The target was a DUF3846 domain-containing protein from Bacillus, possibly a single domain of the full protein. Its site combined a loop rich in aromatic and acidic residues with neighbouring strands, and the binder was a nanobody. All structures and binding effects described here were predicted by computation, and none was measured.

Target sequence: MWREQKMQGIDILVKENGSFKWKSNKVTSQDDIYKIVGVTQEHITLPHNIYLVVNDEAEKEPGNINLMMLWDDEPFSHHPVFGPVFLTGVTEAGQFISLTDFQKKWIARHLAHVALKNGMNVLAIDLRNGGAIA

Starting nanobody: EVQLVESGGGLVQAGGSLRLSCAASGFISNNALLTWYRQAPGKEREWVAAILFGIIINYADSVKGRFTISRDNSKNTVYLQMNSLKPEDTAVYYCNVAYVKYGRVLSSYWGQGTQVTVSS

Computed backbone of the complex, before any changes:
């Protein structure tokens, strides 16, 4: 599956700092992925076989927050993510595959905005209540 | 390896103010979750205020508008300004430094606590 998807490319959604929009992108190789999130990558597992792929090194020199993850934690539901990121579909074996229309609609329904104490607004993916709408 | 020492507790009349300090023995990185907890006699320990990355702040409903958490990175110190104190704020207050990654606690450090007593 990975090799076949690489030849045709896989559809992902990319977000960079300063944008409140996800950009459709097609990646055909590991080099394309490295250009987005670098070689030291990590992922956050979302419902419906979706991964958020992040640069594991970005928080060391964080800059501005790119994205906020919201899930049920105390004392915080708010988890900042730094650097460019992308959303992708994933197989049970963990291989990246194109996002489906259902997954894209699910993502869109779970977006929110978070206001920071410094006056900035940040886009968030809201997973509170197990990813269900509150 | 990080030792935390709280100070600034004491006896105060209702309506009064106290400022708690939590001094760290070593460097606290910017990505730490800094939390003040309290525990009253016969009750479970509860969080009251937290700050993450110096910019993401949350308060328990019971203290919102009265307490303010802040961080002074140059002094490796976390503060809790407590105003309009009530007898129900009487508790031992604890400082916690935690390093978390995407909801997982990697390490956590606690202070010994400082007593706050609010008389009516």
């Amino acid at each position: 599956m990975w090799r076949e998807q690489k030849m045709q490319g896989i559809d992902i959604l990319v977000k960079e700092n300063g944008s409140f929009k996800w950009k459709s992108n097609k990646v055909t190789s590991q080099d394309d992925i490295y250009k987005i999130v670098g070689v030291t990558q990590e992922h956050i597992t979302l419902p419906h076989n979706i991964y958020l792929v992040v640069n594991d090194e970005a928080e060391k020199e964080p800059g501005n927050i790119n994205l906020m993850m919201l899930w049920d934690d105390e004392p915080f539901s708010h988890h900042p993510v730094f650097g460019p990121v992308f959303l992708t579909g994933v197989t049970e074996a963990g291989q990246f595959i194109s996002l489906t229309d259902f997954q894209k609609k699910w993502i869109a329904r779970h977006l929110a905005h978070v206001a920071l104490k410094n006056g900035m607004n940040v886009l968030a993916i809201d997973l509170r209540n197990g990813g269900a709408i509150a | 390896e990080v030792q935390l020492v709280e100070s600034g507790g004491g006896l105060v009349q209702a309506g009064g103010s106290l400022r708690l300090s939590c001094a760290a023995s070593g460097f606290i990185s910017n990505n730490a979750l800094l939390t003040w907890y309290r525990q009253a006699p016969g009750k479970e320990r509860e969080w009251v205020a937290a700050i993450l990355f110096g910019i993401i702040i949350n308060y328990a409903d019971s203290v919102k508008g009265r307490f303010t958490i802040s961080r002074d990175n140059s002094k490796n110190t976390v503060y809790l300004q407590m105003n309009s104190l009530k007898p129900e704020d009487t508790a031992v207050y604890y400082c916690n430094v935690a390093y978390v990654k995407y909801g997982r606690v990697l390490s956590s450090y606690w202070g010994q606590g400082t007593q706050v007593t609010v008389s009516s």

Numbering ran sequentially along each chain, with no antibody scheme applied. At the start, the binder's CDR2, helped by L33 and W47, gathered around the target's P75, F76 and P80. In CDR3, K101 formed a salt bridge with target D56, and Y102 lay against target I44, V54 and W71.

Round 1 tried I56->M in CDR2. Relative to the incumbent, here the starting design, the predicted interaction was neither stronger nor weaker. Isoleucine had touched target M68, F76 and P80, and methionine kept F76 and P80 while trading M68 for H78. One nonpolar side chain apparently served about as well as the other, and I56 stayed.

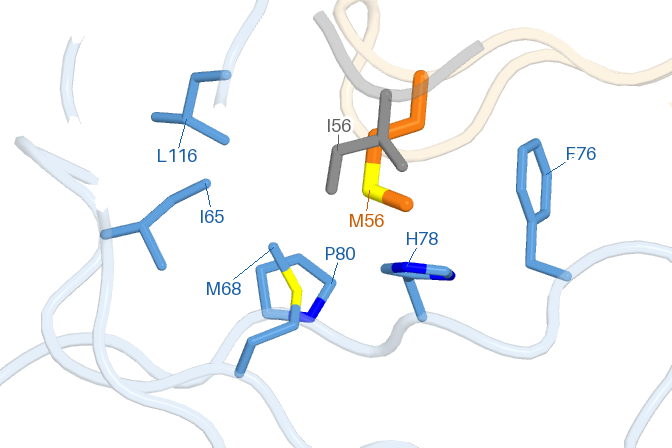
The I56->M swap near target M68, F76, H78 and P80, with the old side chain gray, the new one orange and target residues blue. These views use one predicted model apiece and draw its polar contacts as dashes; the text counts only contacts that most of the models share.

Round 2 tested I55->N, also in CDR2. Carrying it, the nanobody was probably a weaker binder than the incumbent. I55 had rested against target I65, whereas the asparagine variant could not be placed reliably. A polar amide was plausibly a poor partner for that hydrocarbon side chain. The swap was dropped.

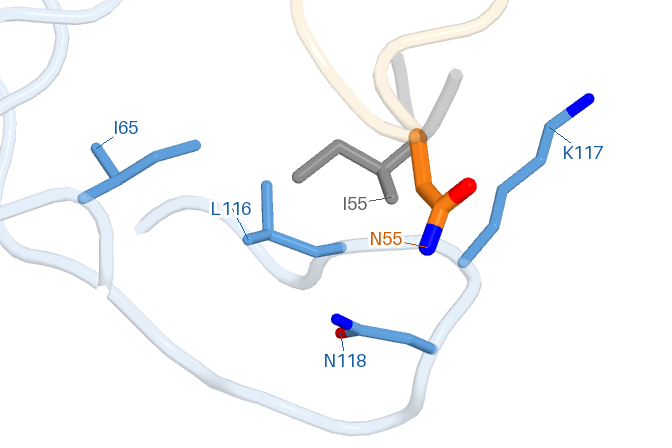
The I55->N swap beside target I65, L116, K117 and N118.

Round 3 paired A50->L with L52->D in CDR2. Together they were predicted to be detrimental to binding and were discarded. A50 had contacted target P75 and F76, and L52 had contacted F76, but the variant gave no dependable model. Crowding by leucine or a charge beside the aromatic ring could have been responsible, and the round could not separate them.

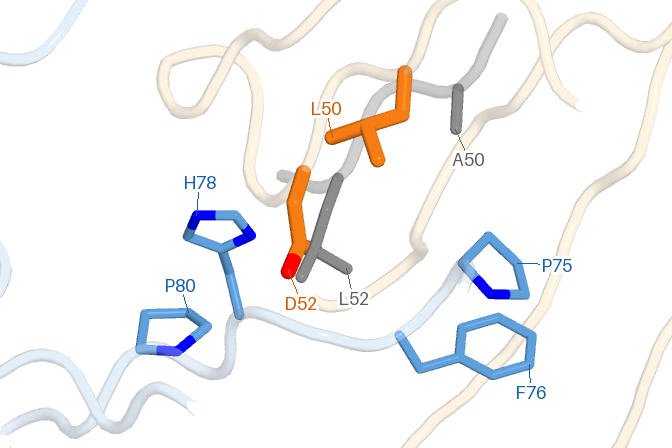
The A50->L and L52->D swaps near target P75, F76, H78 and P80.

Round 4 combined I57->A in CDR2 with Y102->E in CDR3. The pair weakened the predicted interaction relative to the incumbent. I57 had only grazed target F76 and K117, while Y102 had covered I44, V54 and W71. The variant's placement was uncertain. Putting a carboxylate on that hydrophobic patch seemed the likelier cause, though neither swap was tested alone. Neither was kept.

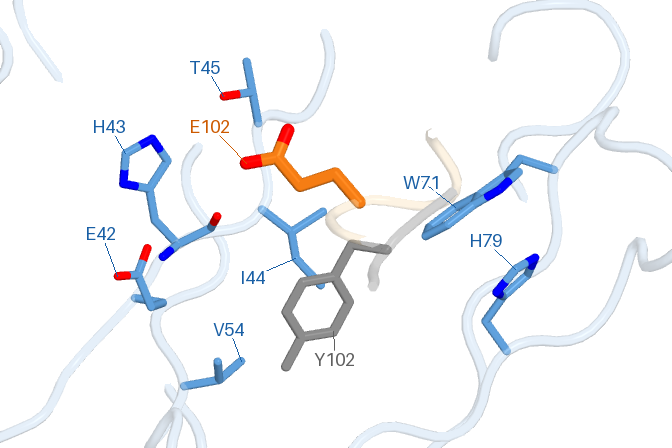
The Y102->E swap among target E42, I44, V54, W71 and H79.

Round 5 tried I56->Q. With it, the nanobody was expected to bind more weakly than the incumbent. No trustworthy binding arrangement emerged to replace isoleucine's contacts with target M68, F76 and P80. Since the similarly sized methionine had been tolerated, glutamine's polarity was the probable difficulty. I56 was retained.

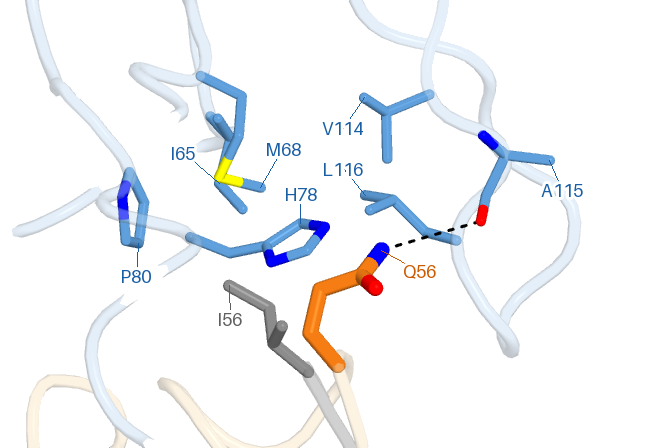
The I56->Q swap near target I65, M68, H78 and P80.

Round 6 tested N58->I in CDR2, which was likely neutral for binding. Asparagine had hydrogen-bonded to the backbone of target P75 and touched F76. Isoleucine made nonpolar contact with both, and binder Y102 picked up target E42. These gains may have offset the lost hydrogen bond. The incumbent stood.

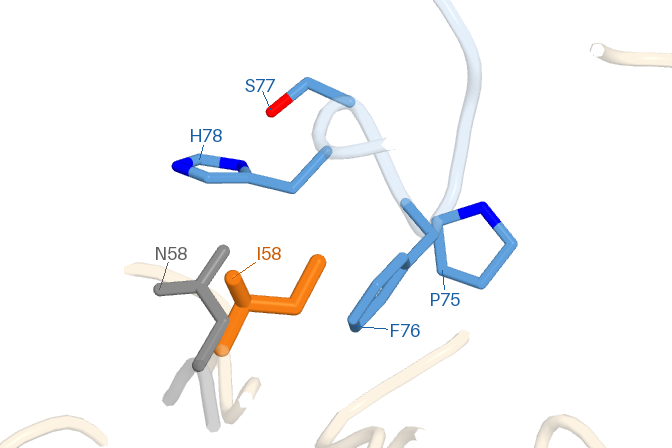
The N58->I swap beside target P75, F76, S77 and H78.

Round 7 tried I51->L in CDR2 and left the computed interaction about as strong as the incumbent's. Both isomers merely brushed target F76, so there was presumably little to gain or lose. The swap was not carried forward.

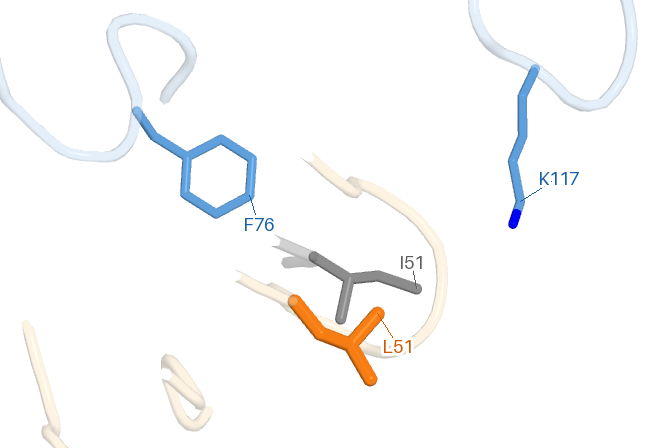
The I51->L swap with target F76 and K117.

Round 8 tested I55->V. The resulting nanobody was predicted to bind much like the incumbent. Valine gave up the contact with target I65 and leaned on N118 instead. Read alongside the asparagine result, this suggested that a branched, nonpolar side chain mattered more than reaching I65 itself. I55 stayed.

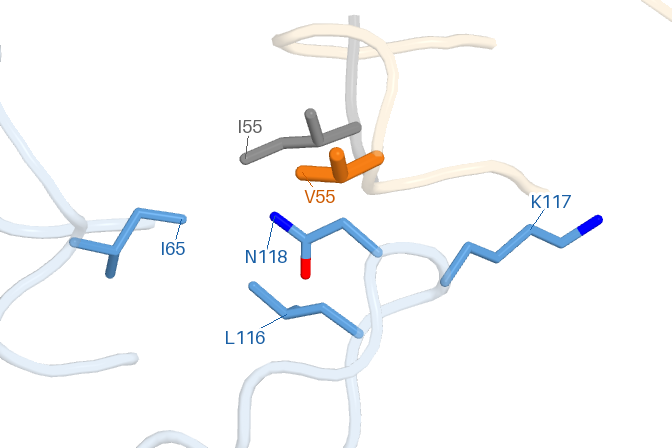
The I55->V swap near target I65, L116, K117 and N118.

Round 9 tried N58->R, which was predicted to benefit binding. In place of asparagine's contacts with target P75 and F76, arginine formed a salt bridge with E74, hydrogen-bonded to S77 and lay against H78. Elsewhere, binder W47, V100 and Y102 gained target E74, F76 and E42 respectively, while binder A50 and I56 lost F76. Arginine's reach and positive charge probably suited this acidic loop in a way that neither asparagine nor isoleucine could. This design became the incumbent.

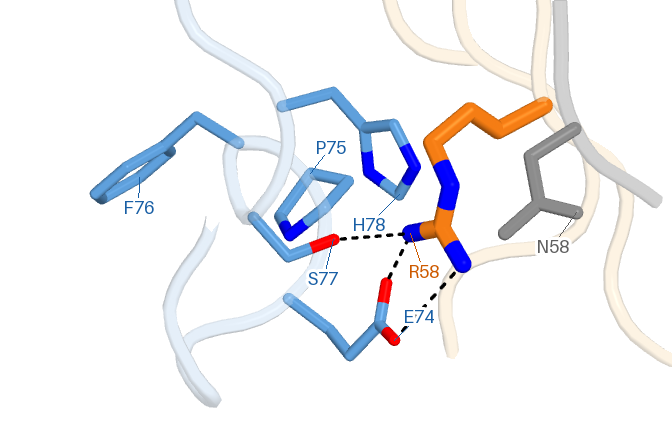
The N58->R swap along target E74, P75, F76, S77 and H78.

Round 10 tested Y102->W, and the modelled interaction was weaker than the incumbent's. Tyrosine had contacted target E42, I44, V54 and H79, with its backbone hydrogen-bonded to H79. Tryptophan reached M69 and V81 but lost V54 and that hydrogen bond, although binder I55 gained a backbone bond to target K117. The larger ring may have pushed CDR3 out of position. Y102 was retained.

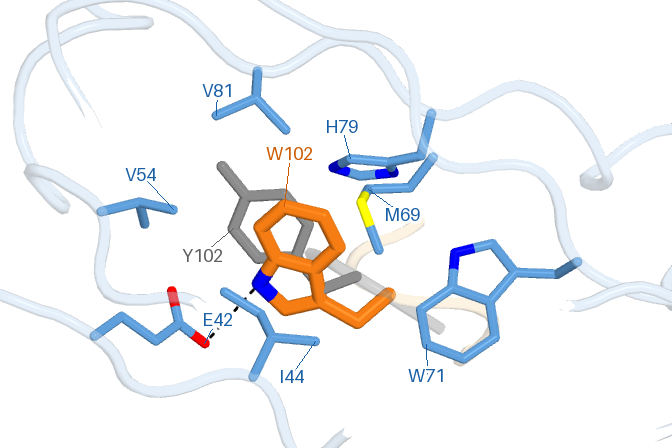
The Y102->W swap among target E42, I44, V54, M69, H79 and V81.

Round 11 combined F53->L in CDR2 with G103->R in CDR3. Carrying both, the nanobody was probably a stronger binder than the incumbent. Leucine kept phenylalanine's contacts with target P80 and F82 and exchanged E59 for I65. Glycine had scarcely met target W71 and F76, whereas arginine lay along W71 and formed a salt bridge with D73.

Binder W47 also gained a hydrogen bond to target E74, and binder A50 regained F76 as V100 lost it. Binder I55 left target I65 and bonded backbone to backbone with K117. The new charge pair was an appealing explanation, but neither swap could be credited alone. Both entered the incumbent.

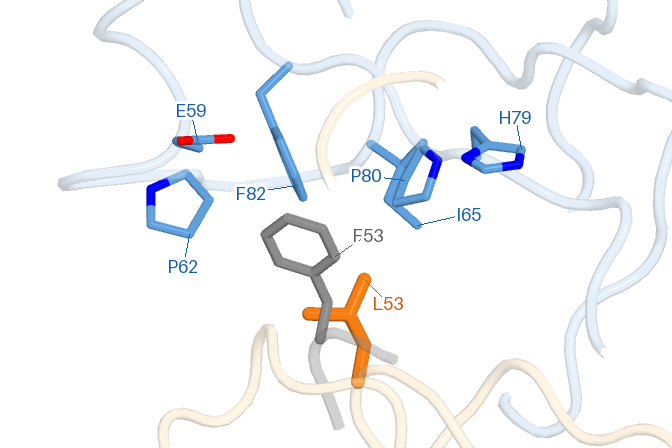
The F53->L swap near target E59, I65, P80 and F82.

Round 12 tried N30->R in CDR1, which was likely neutral for binding. Asparagine had made no lasting contact with the target, and arginine reached P62 without finding an acidic partner. That peripheral touch apparently added little, and N30 stayed.

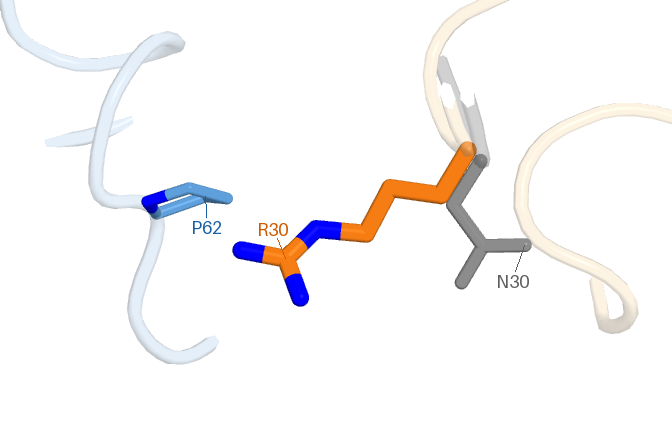
The N30->R swap beside target P62.

Round 13 tested L52->N, which strengthened the predicted interaction relative to the incumbent. Leucine had sat against target F76 and P80, while asparagine only skimmed P80, so its own contacts did not explain the gain. Around it, binder L33 gained target P75, and binder V100 gained F76 and a backbone hydrogen bond to H79. Binder A50 and I56 lost F76, and W47 lost its hydrogen bond to target E74.

A smaller, uncharged residue may have let CDR3 settle closer to the target. The result also hinted that losing L52 had not in itself caused the setback in round 3. N52 joined the incumbent.

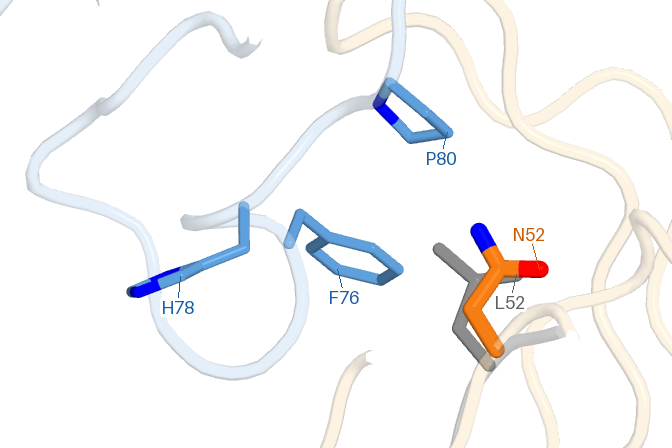
The L52->N swap near target F76, H78 and P80.

Round 14 tried V105->W in CDR3. With it, the nanobody was predicted to be a far weaker binder than the incumbent. Valine had nestled against target F76, but tryptophan found no stable contact. Binder V100 lost its backbone hydrogen bond to target H79, and binder Y102 lost its side-chain contact with H79 while gaining V81. The bulky ring probably did not fit and disturbed the rest of the loop. The swap was dropped.

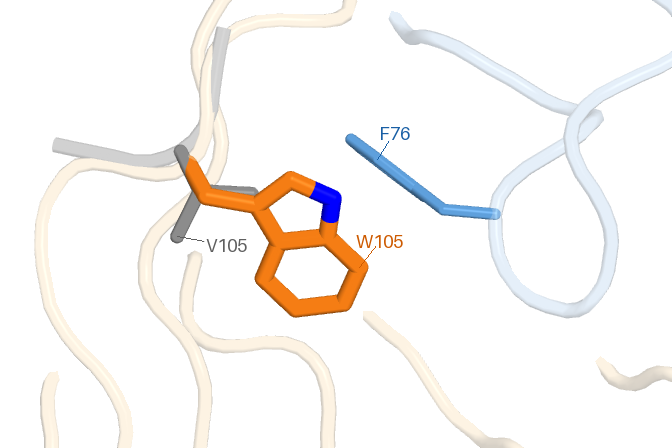
The V105->W swap with target F76.

Round 15 tested Y99->R in CDR3, and it was computed to be neutral for binding. Tyrosine had no persistent target contact, whereas arginine formed a salt bridge with target E59. The cost of stripping water from both charges may have cancelled the attraction. The incumbent was unchanged.

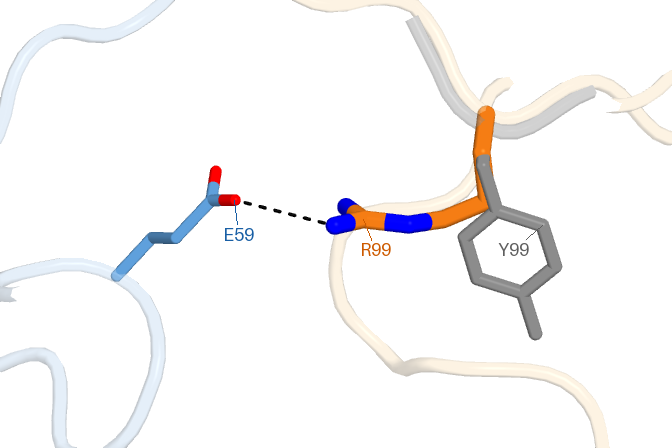
The Y99->R swap beside target E59.

The best design overall was the one from round 13, carrying L52->N, F53->L, N58->R and G103->R. Its predicted binding was far better than the starting nanobody's, and its interface was modelled with confidence.

Final nanobody: EVQLVESGGGLVQAGGSLRLSCAASGFISNNALLTWYRQAPGKEREWVAAINLGIIIRYADSVKGRFTISRDNSKNTVYLQMNSLKPEDTAVYYCNVAYVKYRRVLSSYWGQGTQVTVSS

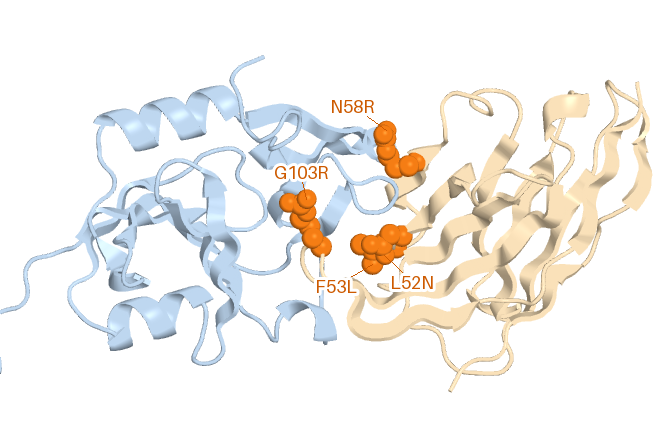
The whole final complex, with the target pale blue, the binder pale orange and side chains that differ from the start shown as orange spheres.

The predictions favored a binder with a nonpolar core bordered by positive charges. Binder L33, T35, W47, V100 and V105 surrounded target P75 and F76, while binder L53 and I56 covered target I65 and P80. Binder positions 55 and 56 did best with nonpolar side chains, 52 with asparagine, and 102 with tyrosine against target I44, V54 and H79. Backbone hydrogen bonds tied binder V100 and Y102 to target H79, and binder I55 to target K117.

Around that core, binder R58 paired with target E74, K101 with target D56 and E59, R103 with target D73, and R104 with target E42. Only R58 was shown by a lone swap to improve predicted binding, and extra arginines at 30 and 99 brought no clear gain. The predictions argued against polar amides at 55 and 56, against tryptophan at 102 and especially at 105, and, less certainly, against acidic side chains at 52 and 102.